# Shaping a nanobody against a Streptomyces DUF3168 protein

The target is a DUF3168 domain-containing protein from Streptomyces, possibly just one domain of it.

Target sequence: MPPVFPDVEAMVIDFLRDRLPNGVEFGTFVPHEYDGANPFVVVHRIGGFMNWPALDNATVEIEVWSDSREHGHDVAQLVVSELMGTRLTGQPFARVVVIAGLVYMVEDVTELSQWVSTYQISVRPERG

Starting nanobody: EVQLVESGGGLVQAGGSLRLSCVASGIIVGDHSLAWYRQPPGNERDWVATIKGGLLLYADSVKGRFTVSRDNAKNTLYLQMNSLEPEDTATYYCWDQGTKIWGQGTLVTVSS

Structure prediction before any mutation:
């Protein structure tokens, strides 16, 4: 039976939602009406490669949006800590590696703050 | 044993203010992610505010009116509630994310 790999974006969102403080919001894009008041974590799969049939090695970009550079940074540091951190017990990923650490950006139109980081996240198949 | 004990609830008129306290034992308040929830009569518990380190988060319905804070020396979490409205009537609970322990709650009633 050929392997089927899970939705890495959904896995990362569920993992972070369980571990970050209540009030932090998550998705694969920022809603049109987002005002920045509570930090919003966007998870994008932007590439990757497969080690068929054992691993899907996704390149995942994570953006932390907010109206506060400081609050955005605090949440972004928690994202890094949880994905890389000493609390790997119960984490669903075969491997997590930081490709690019936190970079601060301001979105041109809304002027909202963003903290962006990039990871290689490897996952095993759901069936195989 | 972890315990969270809320106090400061009561009856207040619309437009008024109250300060709720949550005294913790068995955890160090400054090291934990702590939250206030509220349960309006006949409804589910709703998240109100979170404090973790310097990070303060609020539900949309309370932004600008409520302020969460802590006093590490007293191991106590606070919720300052200003500009209260009847819709704020609820039992307010503090909650520790790490231990999943709830307090017993304190009733806030806002009259018209």

The target's site combines loop residues L20 to V24 and A37 to P39 with a helical patch around H71, V75 and L78. Numbering runs sequentially along each chain, without an antibody scheme.

Initially, the nanobody's CDR2 loop reaches both regions, while CDR3 and the framework meet the target's loops. Each mutant applies swaps to the working design, the best nanobody so far. All structures and binding outcomes are computational estimates, and none has been measured.

## 1. What do K52→M and Q97→E do?

Prediction: Binding is reduced. In the working design, CDR2's K52 lies against target P21 and L78, and CDR3's Q97 hydrogen-bonds to the backbone of target L20. The mutant has no reliable pose, so its contacts are unknown.

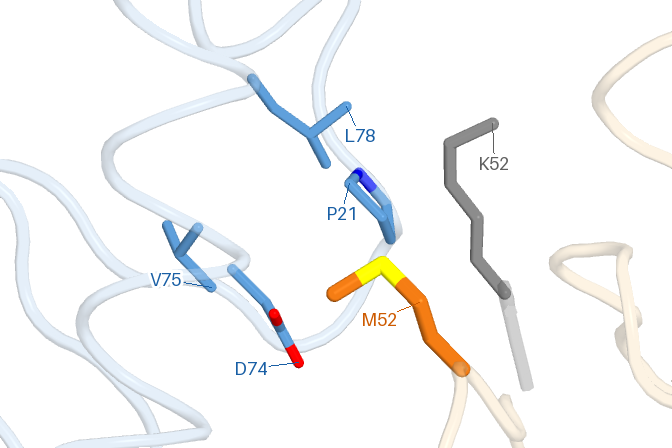
K52→M near target P21, D74, V75 and L78, with the old side chain gray, the new one orange and target residues blue. These views use one predicted model apiece and draw its polar contacts as dashes; some don't hold up in repeat predictions, and the text doesn't count them.

## 2. How does G54→P fare?

Prediction: The swap is expected to reduce affinity. Binder G54 only grazes target H71. Proline may restrict CDR2's backbone, but the mutant's placement is too uncertain to tell.

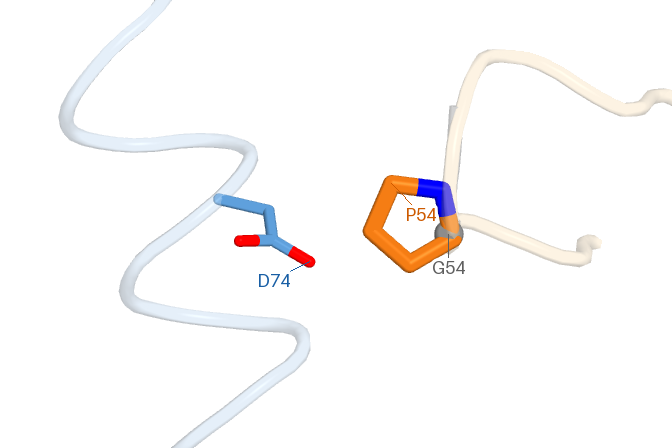
G54→P beside target D74.

## 3. What about L55→G with L56→D?

Prediction: A large loss, without a dependable pose. Binder L55 normally rests on target H71 and V75, while L56 hardly reaches the target. Removing a hydrophobic contact or adding a charge could each be costly.

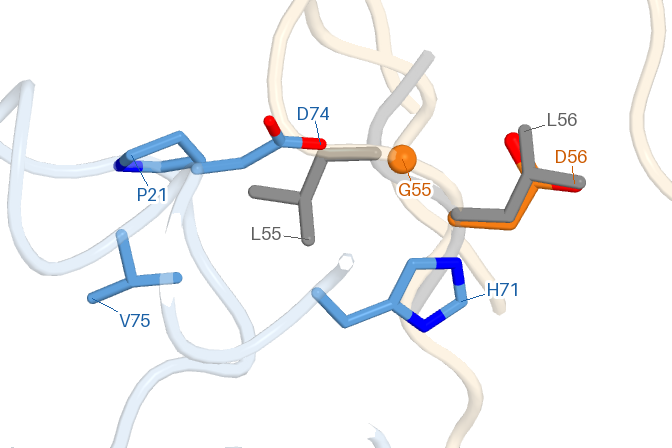
L55→G and L56→D, overlaid on the earlier pose, near target H71, D74 and V75.

## 4. What follows from T50→L and G54→T?

Prediction: Binding is greatly weakened. Leucine lacks the hydroxyl with which CDR2's T50 can hydrogen-bond to the backbone of target N22. That may matter, though the second swap and an uncertain pose leave the cause open.

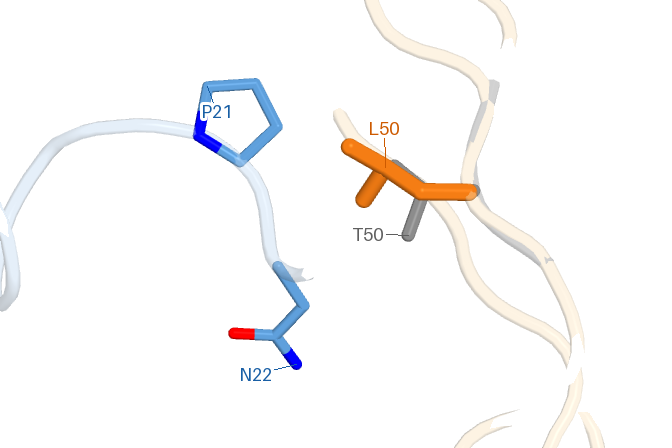
T50→L, overlaid on the earlier pose, beside target P21 and N22.

## 5. What does Q97→I do alone?

Prediction: It is expected to reduce affinity sharply. No trustworthy pose emerges, but isoleucine cannot reproduce glutamine's hydrogen bond to the backbone of target L20, suggesting that the amide is useful.

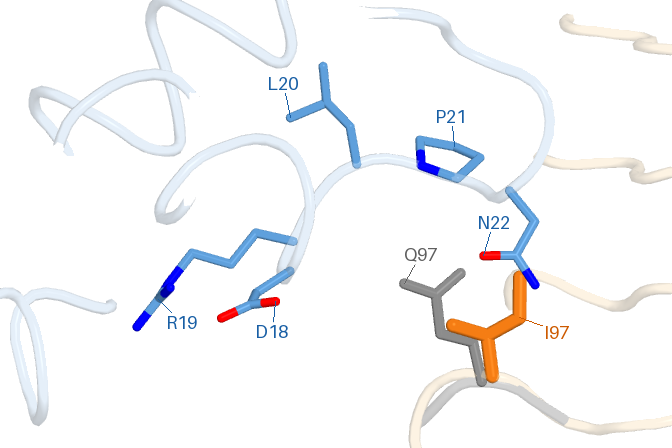
Q97→I, overlaid on the earlier pose, near target D18 to N22.

## 6. How do G54→K and L57→A fare?

Prediction: Binding is strongly impaired, and the pose is unresolved. Binder L57 normally covers target G23 and P39. Alanine may be too short to do so, although the added lysine could also contribute.

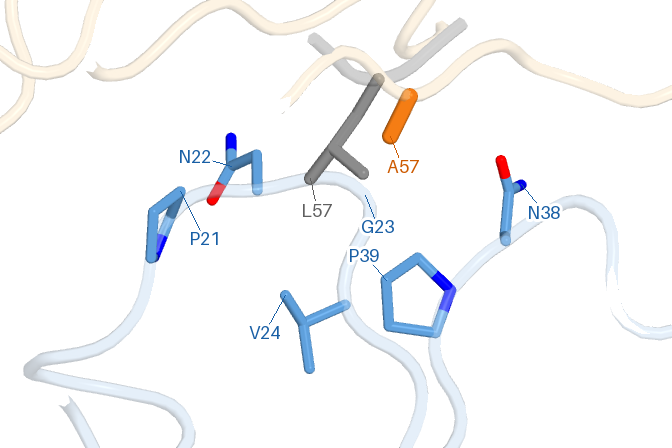
L57→A near target G23, V24, N38 and P39.

## 7. What happens with L55→F?

Prediction: A large loss. Phenylalanine remains hydrophobic, so leucine's size or shape may be what suits target H71 and V75. The mutant cannot be placed well enough to confirm a clash.

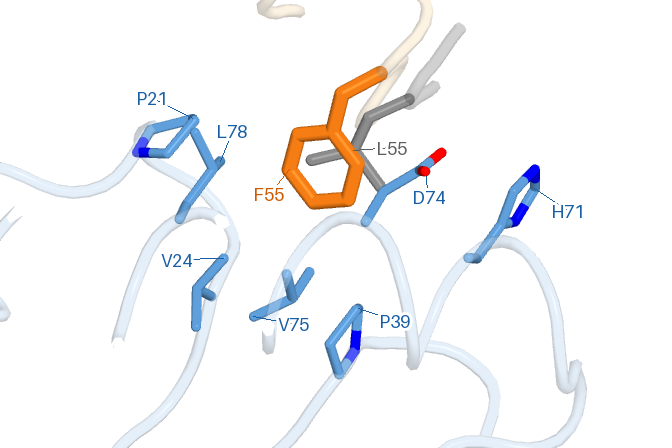
L55→F near target P39, H71 and V75.

## 8. What about G54→D with L57→W?

Prediction: The pair is expected to weaken binding greatly. It introduces charge near target H71 and a bulky ring where leucine meets target G23 and P39. Without a credible pose, contacts cannot settle the cause.

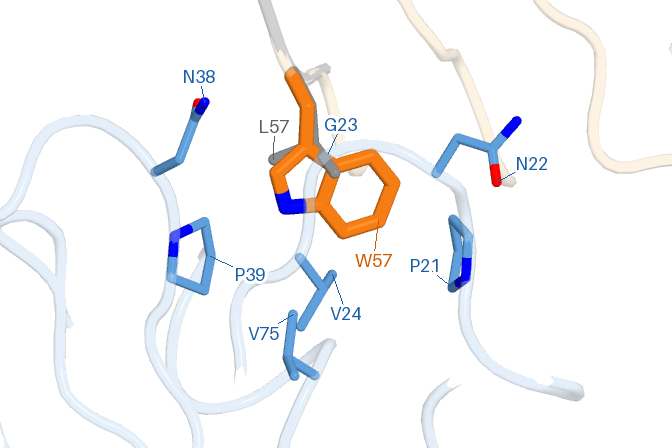
L57→W, overlaid on the earlier pose, near target G23, N38 and P39.

## 9. What do S33→M, Y58→S and Q97→Y do together?

Prediction: Binding is reduced. Beforehand, CDR1's S33 brushes target P21, binder Y58's backbone hydrogen-bonds to target N38, and binder Q97 bonds to target L20. Losing the glutamine may again matter, but the new contacts are undetermined.

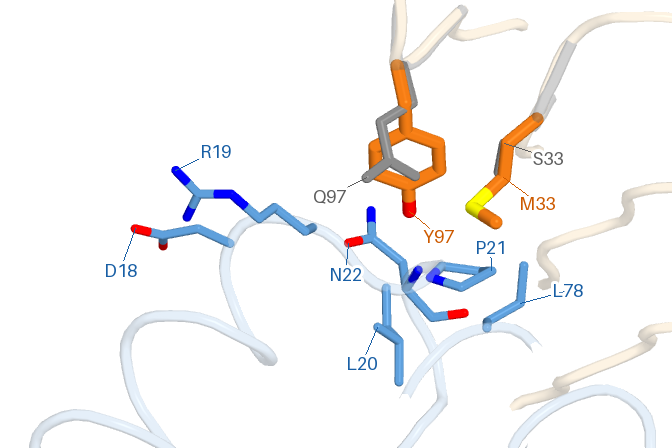
Q97→Y and S33→M, overlaid on the earlier pose, near target L20, P21 and N22.

## 10. How does S33→N fare?

Prediction: Affinity falls steeply, and the pose is unreliable. Serine's faint contact with target P21 does not explain so large an effect.

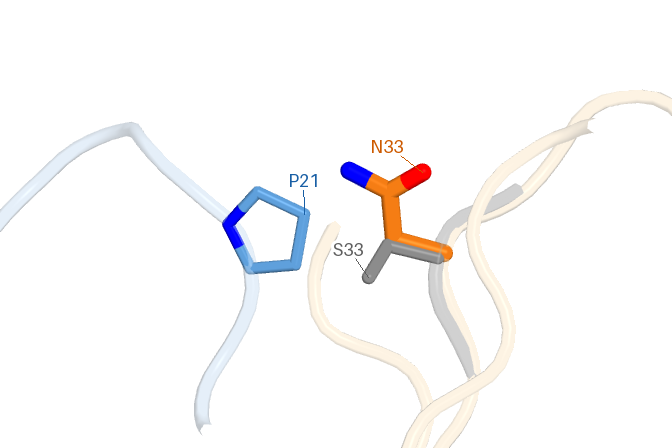
S33→N, overlaid on the earlier pose, beside target P21.

## 11. What happens with K52→W?

Prediction: Binding is improved, and this mutant replaces the starting nanobody as the working design. Tryptophan keeps lysine's contacts with target P21 and L78 and adds target D74 and V75. Its broad ring plausibly fills the space between loop and helix better than a slender, charged chain.

Nearby, binder G54 gains a backbone hydrogen bond to target H71. Binder L55 loses contact with target V75, and binder Y58 loses its bond to target N38.

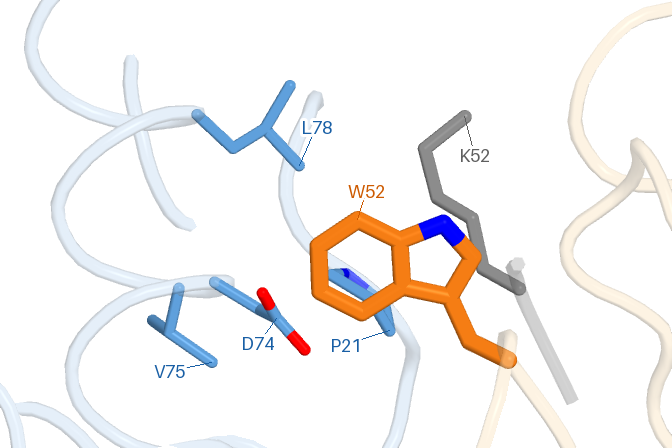
K52→W near target P21, D74, V75 and L78.

## 12. What follows from S33→G and Y58→F?

Prediction: The pair is expected to impair binding. Glycine gives up the light touch on target P21, while phenylalanine, like tyrosine, only skims target N38. The unchanged binder W52 trades target D74, V75 and L78 for target L20, suggesting an indirect cost at the helix.

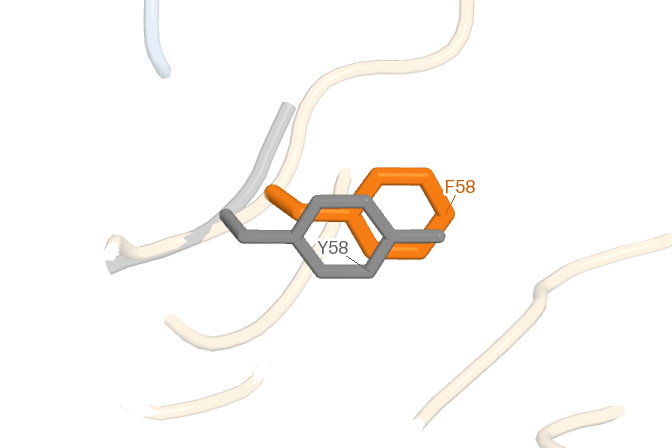
Y58→F, with no target residue close enough to draw.

## 13. What about W52→K, G54→K and L56→K?

Prediction: A loss. Binder K52 retains target P21 and L78 but releases target D74 and V75, undoing the packing that tryptophan brings. Binder position 54 loses its bond to target H71, and position 56 still makes no lasting contact.

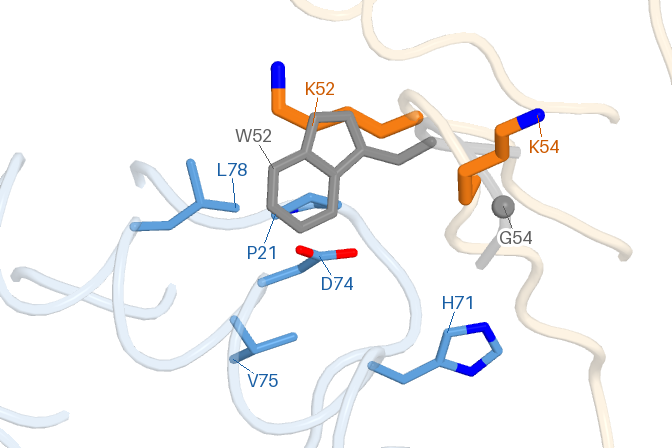
W52→K and G54→K near target P21, H71, D74, V75 and L78.

## 14. How do T50→G, L55→M and L57→M fare?

Prediction: Binding is greatly reduced, with no dependable pose. Glycine removes the side chain that bonds to target N22, while the methionines replace leucines lying against target G23, N38, P39 and H71. Their separate effects are unknown.

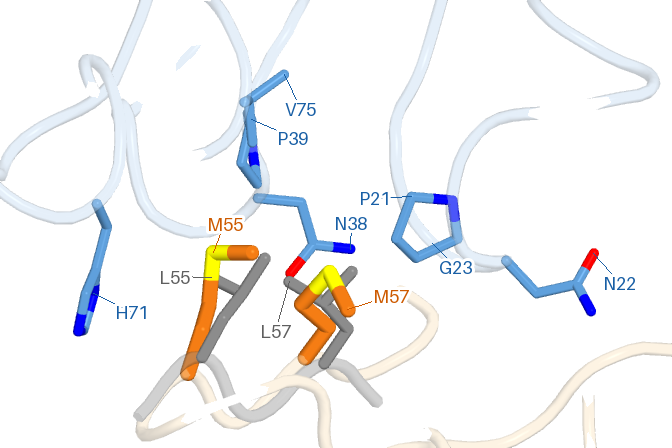
L57→M and L55→M near target G23, N38, P39 and H71.

## 15. What do G54→S and L57→I do?

Prediction: They are expected to enhance affinity, and both join the working design. Serine keeps the backbone hydrogen bond to target H71 and also bonds to it through its small hydroxyl group. Isoleucine retains target G23 and N38 while exchanging target P39 for V24. Either swap could supply the gain.

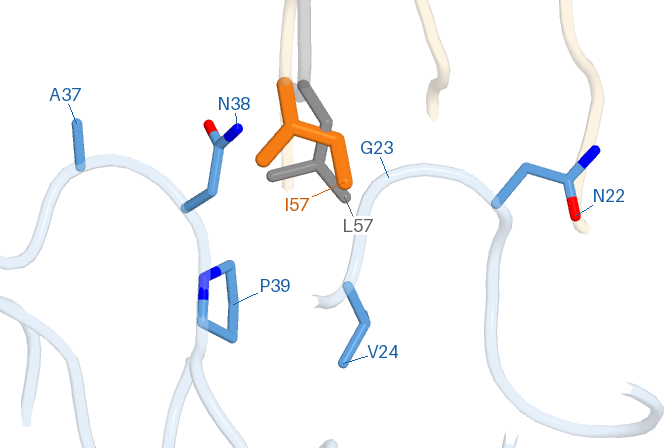
L57→I near target G23, V24, N38 and P39.

## 16. What happens with W52→Y and I57→L?

Prediction: Binding weakens. Tyrosine reaches target P21 and L78 but misses D74 and V75, so a smaller aromatic ring seems an incomplete substitute. Leucine returns from target V24 to P39, and binder S54 loses its backbone bond to target H71.

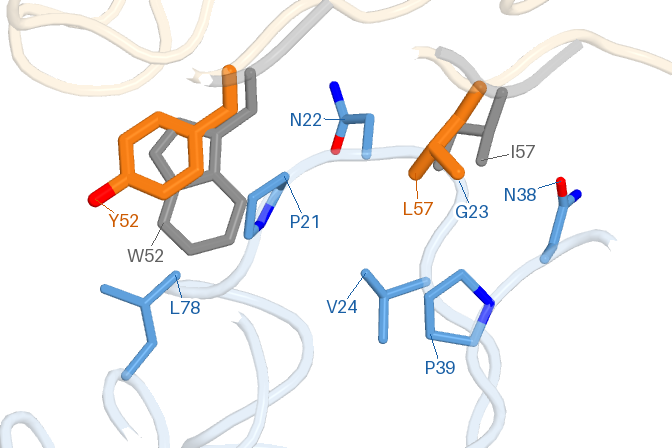
I57→L and W52→Y near target P21, V24, P39 and L78.

## 17. What about T50→L, W52→M and I57→S?

Prediction: A large loss, with a shifted pose. Methionine touches the same target residues as tryptophan. Leucine replaces the hydrogen bond to target N22 with packing against target P21 and G23, and serine trades isoleucine's packing for a hydrogen bond to target N38.

Binder S54's backbone bond to target H71 and binder Q97's bond to target L20 also disappear. The new contacts apparently cannot compensate.

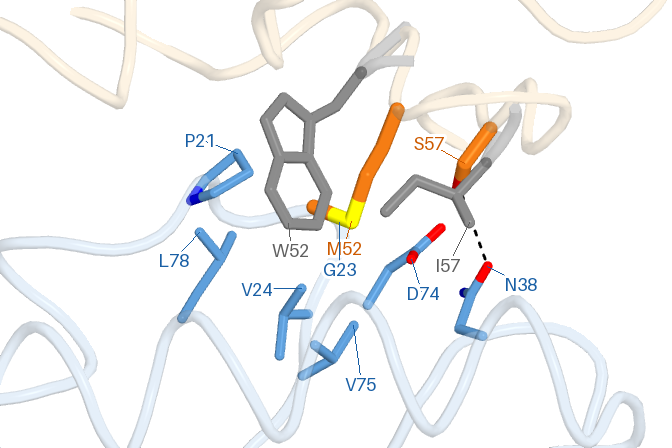
W52→M and I57→S near target P21, N38, V75 and L78.

## 18. How do I57→M and Y58→K fare?

Prediction: Binding is greatly strengthened, and both swaps are carried forward. Methionine keeps target G23, V24 and N38 and adds target P21 and P39; its long, flexible chain may fit well across both loops. Binder K58 hydrogen-bonds to target N38 through its backbone, so that contact implies no need for charge.

Neither swap is isolated, and methionine at 57 also appears in mutant 14, so it does not guarantee a predicted gain.

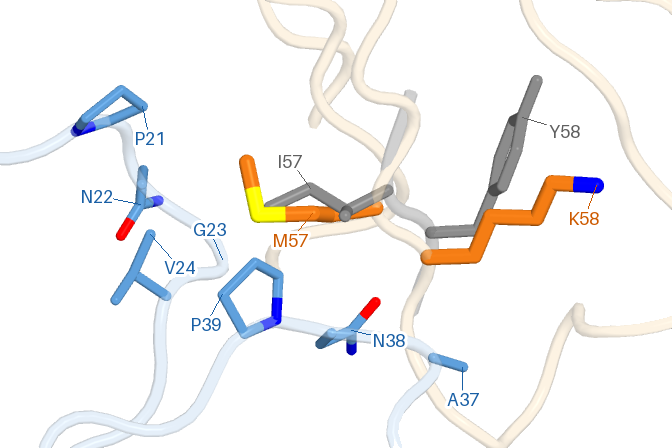
I57→M and Y58→K near target P21, G23, V24, N38 and P39.

## 19. What follows from S33→T, L34→I and K58→R?

Prediction: A gain, and all three enter the working design. Binder position 33 still rests on target P21, position 34 still lacks a stable target contact, and position 58 keeps its backbone bond to target N38. These unchanged contacts do not explain the improvement.

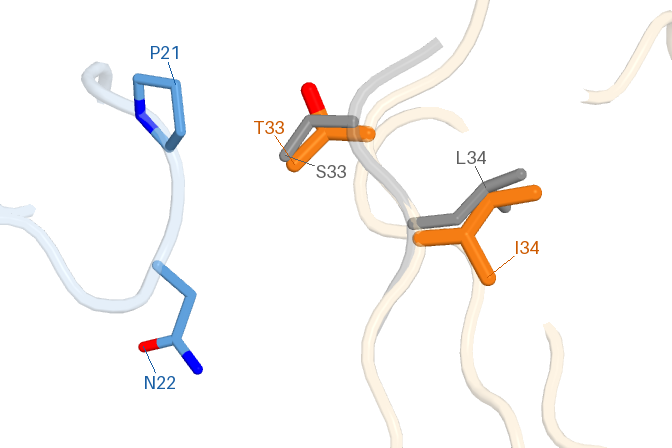
S33→T and L34→I near target P21 and N22.

## The resulting design

Mutant 19 is the best overall, with a confidently modelled interface and far better predicted binding than the start. It carries S33→T, L34→I, K52→W, G54→S, L57→M and Y58→R.

Final sequence: EVQLVESGGGLVQAGGSLRLSCVASGIIVGDHTIAWYRQPPGNERDWVATIWGSLLMRADSVKGRFTVSRDNAKNTLYLQMNSLEPEDTATYYCWDQGTKIWGQGTLVTVSS

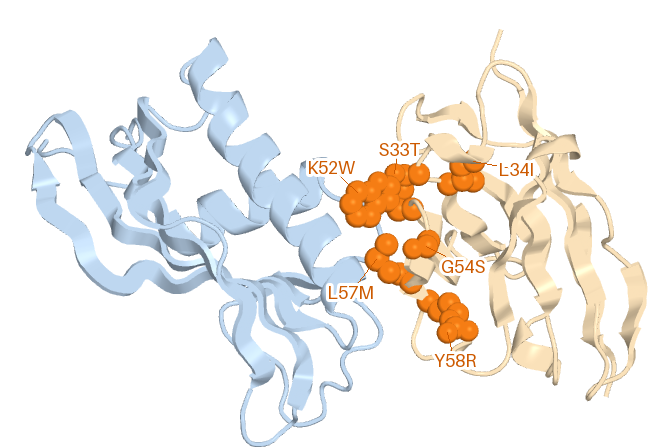
The whole final complex, with the target pale blue, the binder pale orange and side chains that differ from the start as orange spheres.

## What this target wants from a binder

The predictions favor well-fitted hydrophobic side chains in CDR2. The clearest case, supported by a lone swap, is tryptophan at 52, spanning target P21, D74, V75 and L78. Leucine at 55 suits target P39 and H71. Flexible methionine at 57 covers target G23, V24, N38 and P39, and is favored alongside lysine or arginine at 58, whose backbone bonds to target N38.

Around this packing, the favored design places polar groups. Binder Y37 and T50 hydrogen-bond to target N22, binder Q97 to the backbone of target L20 and N22, and the small binder S54 to target H71. Binder T33 rests on target P21, and framework K63 forms a salt bridge with target D35.

The predictions argue directly against asparagine at binder position 33, phenylalanine at 55 and isoleucine at 97. More tentatively, since the evidence comes from combined swaps, they discourage removing T50's hydroxyl or putting alanine, serine or tryptophan at 57. At 54, proline is disfavored alone, and charged side chains appear only in mutants with predicted losses.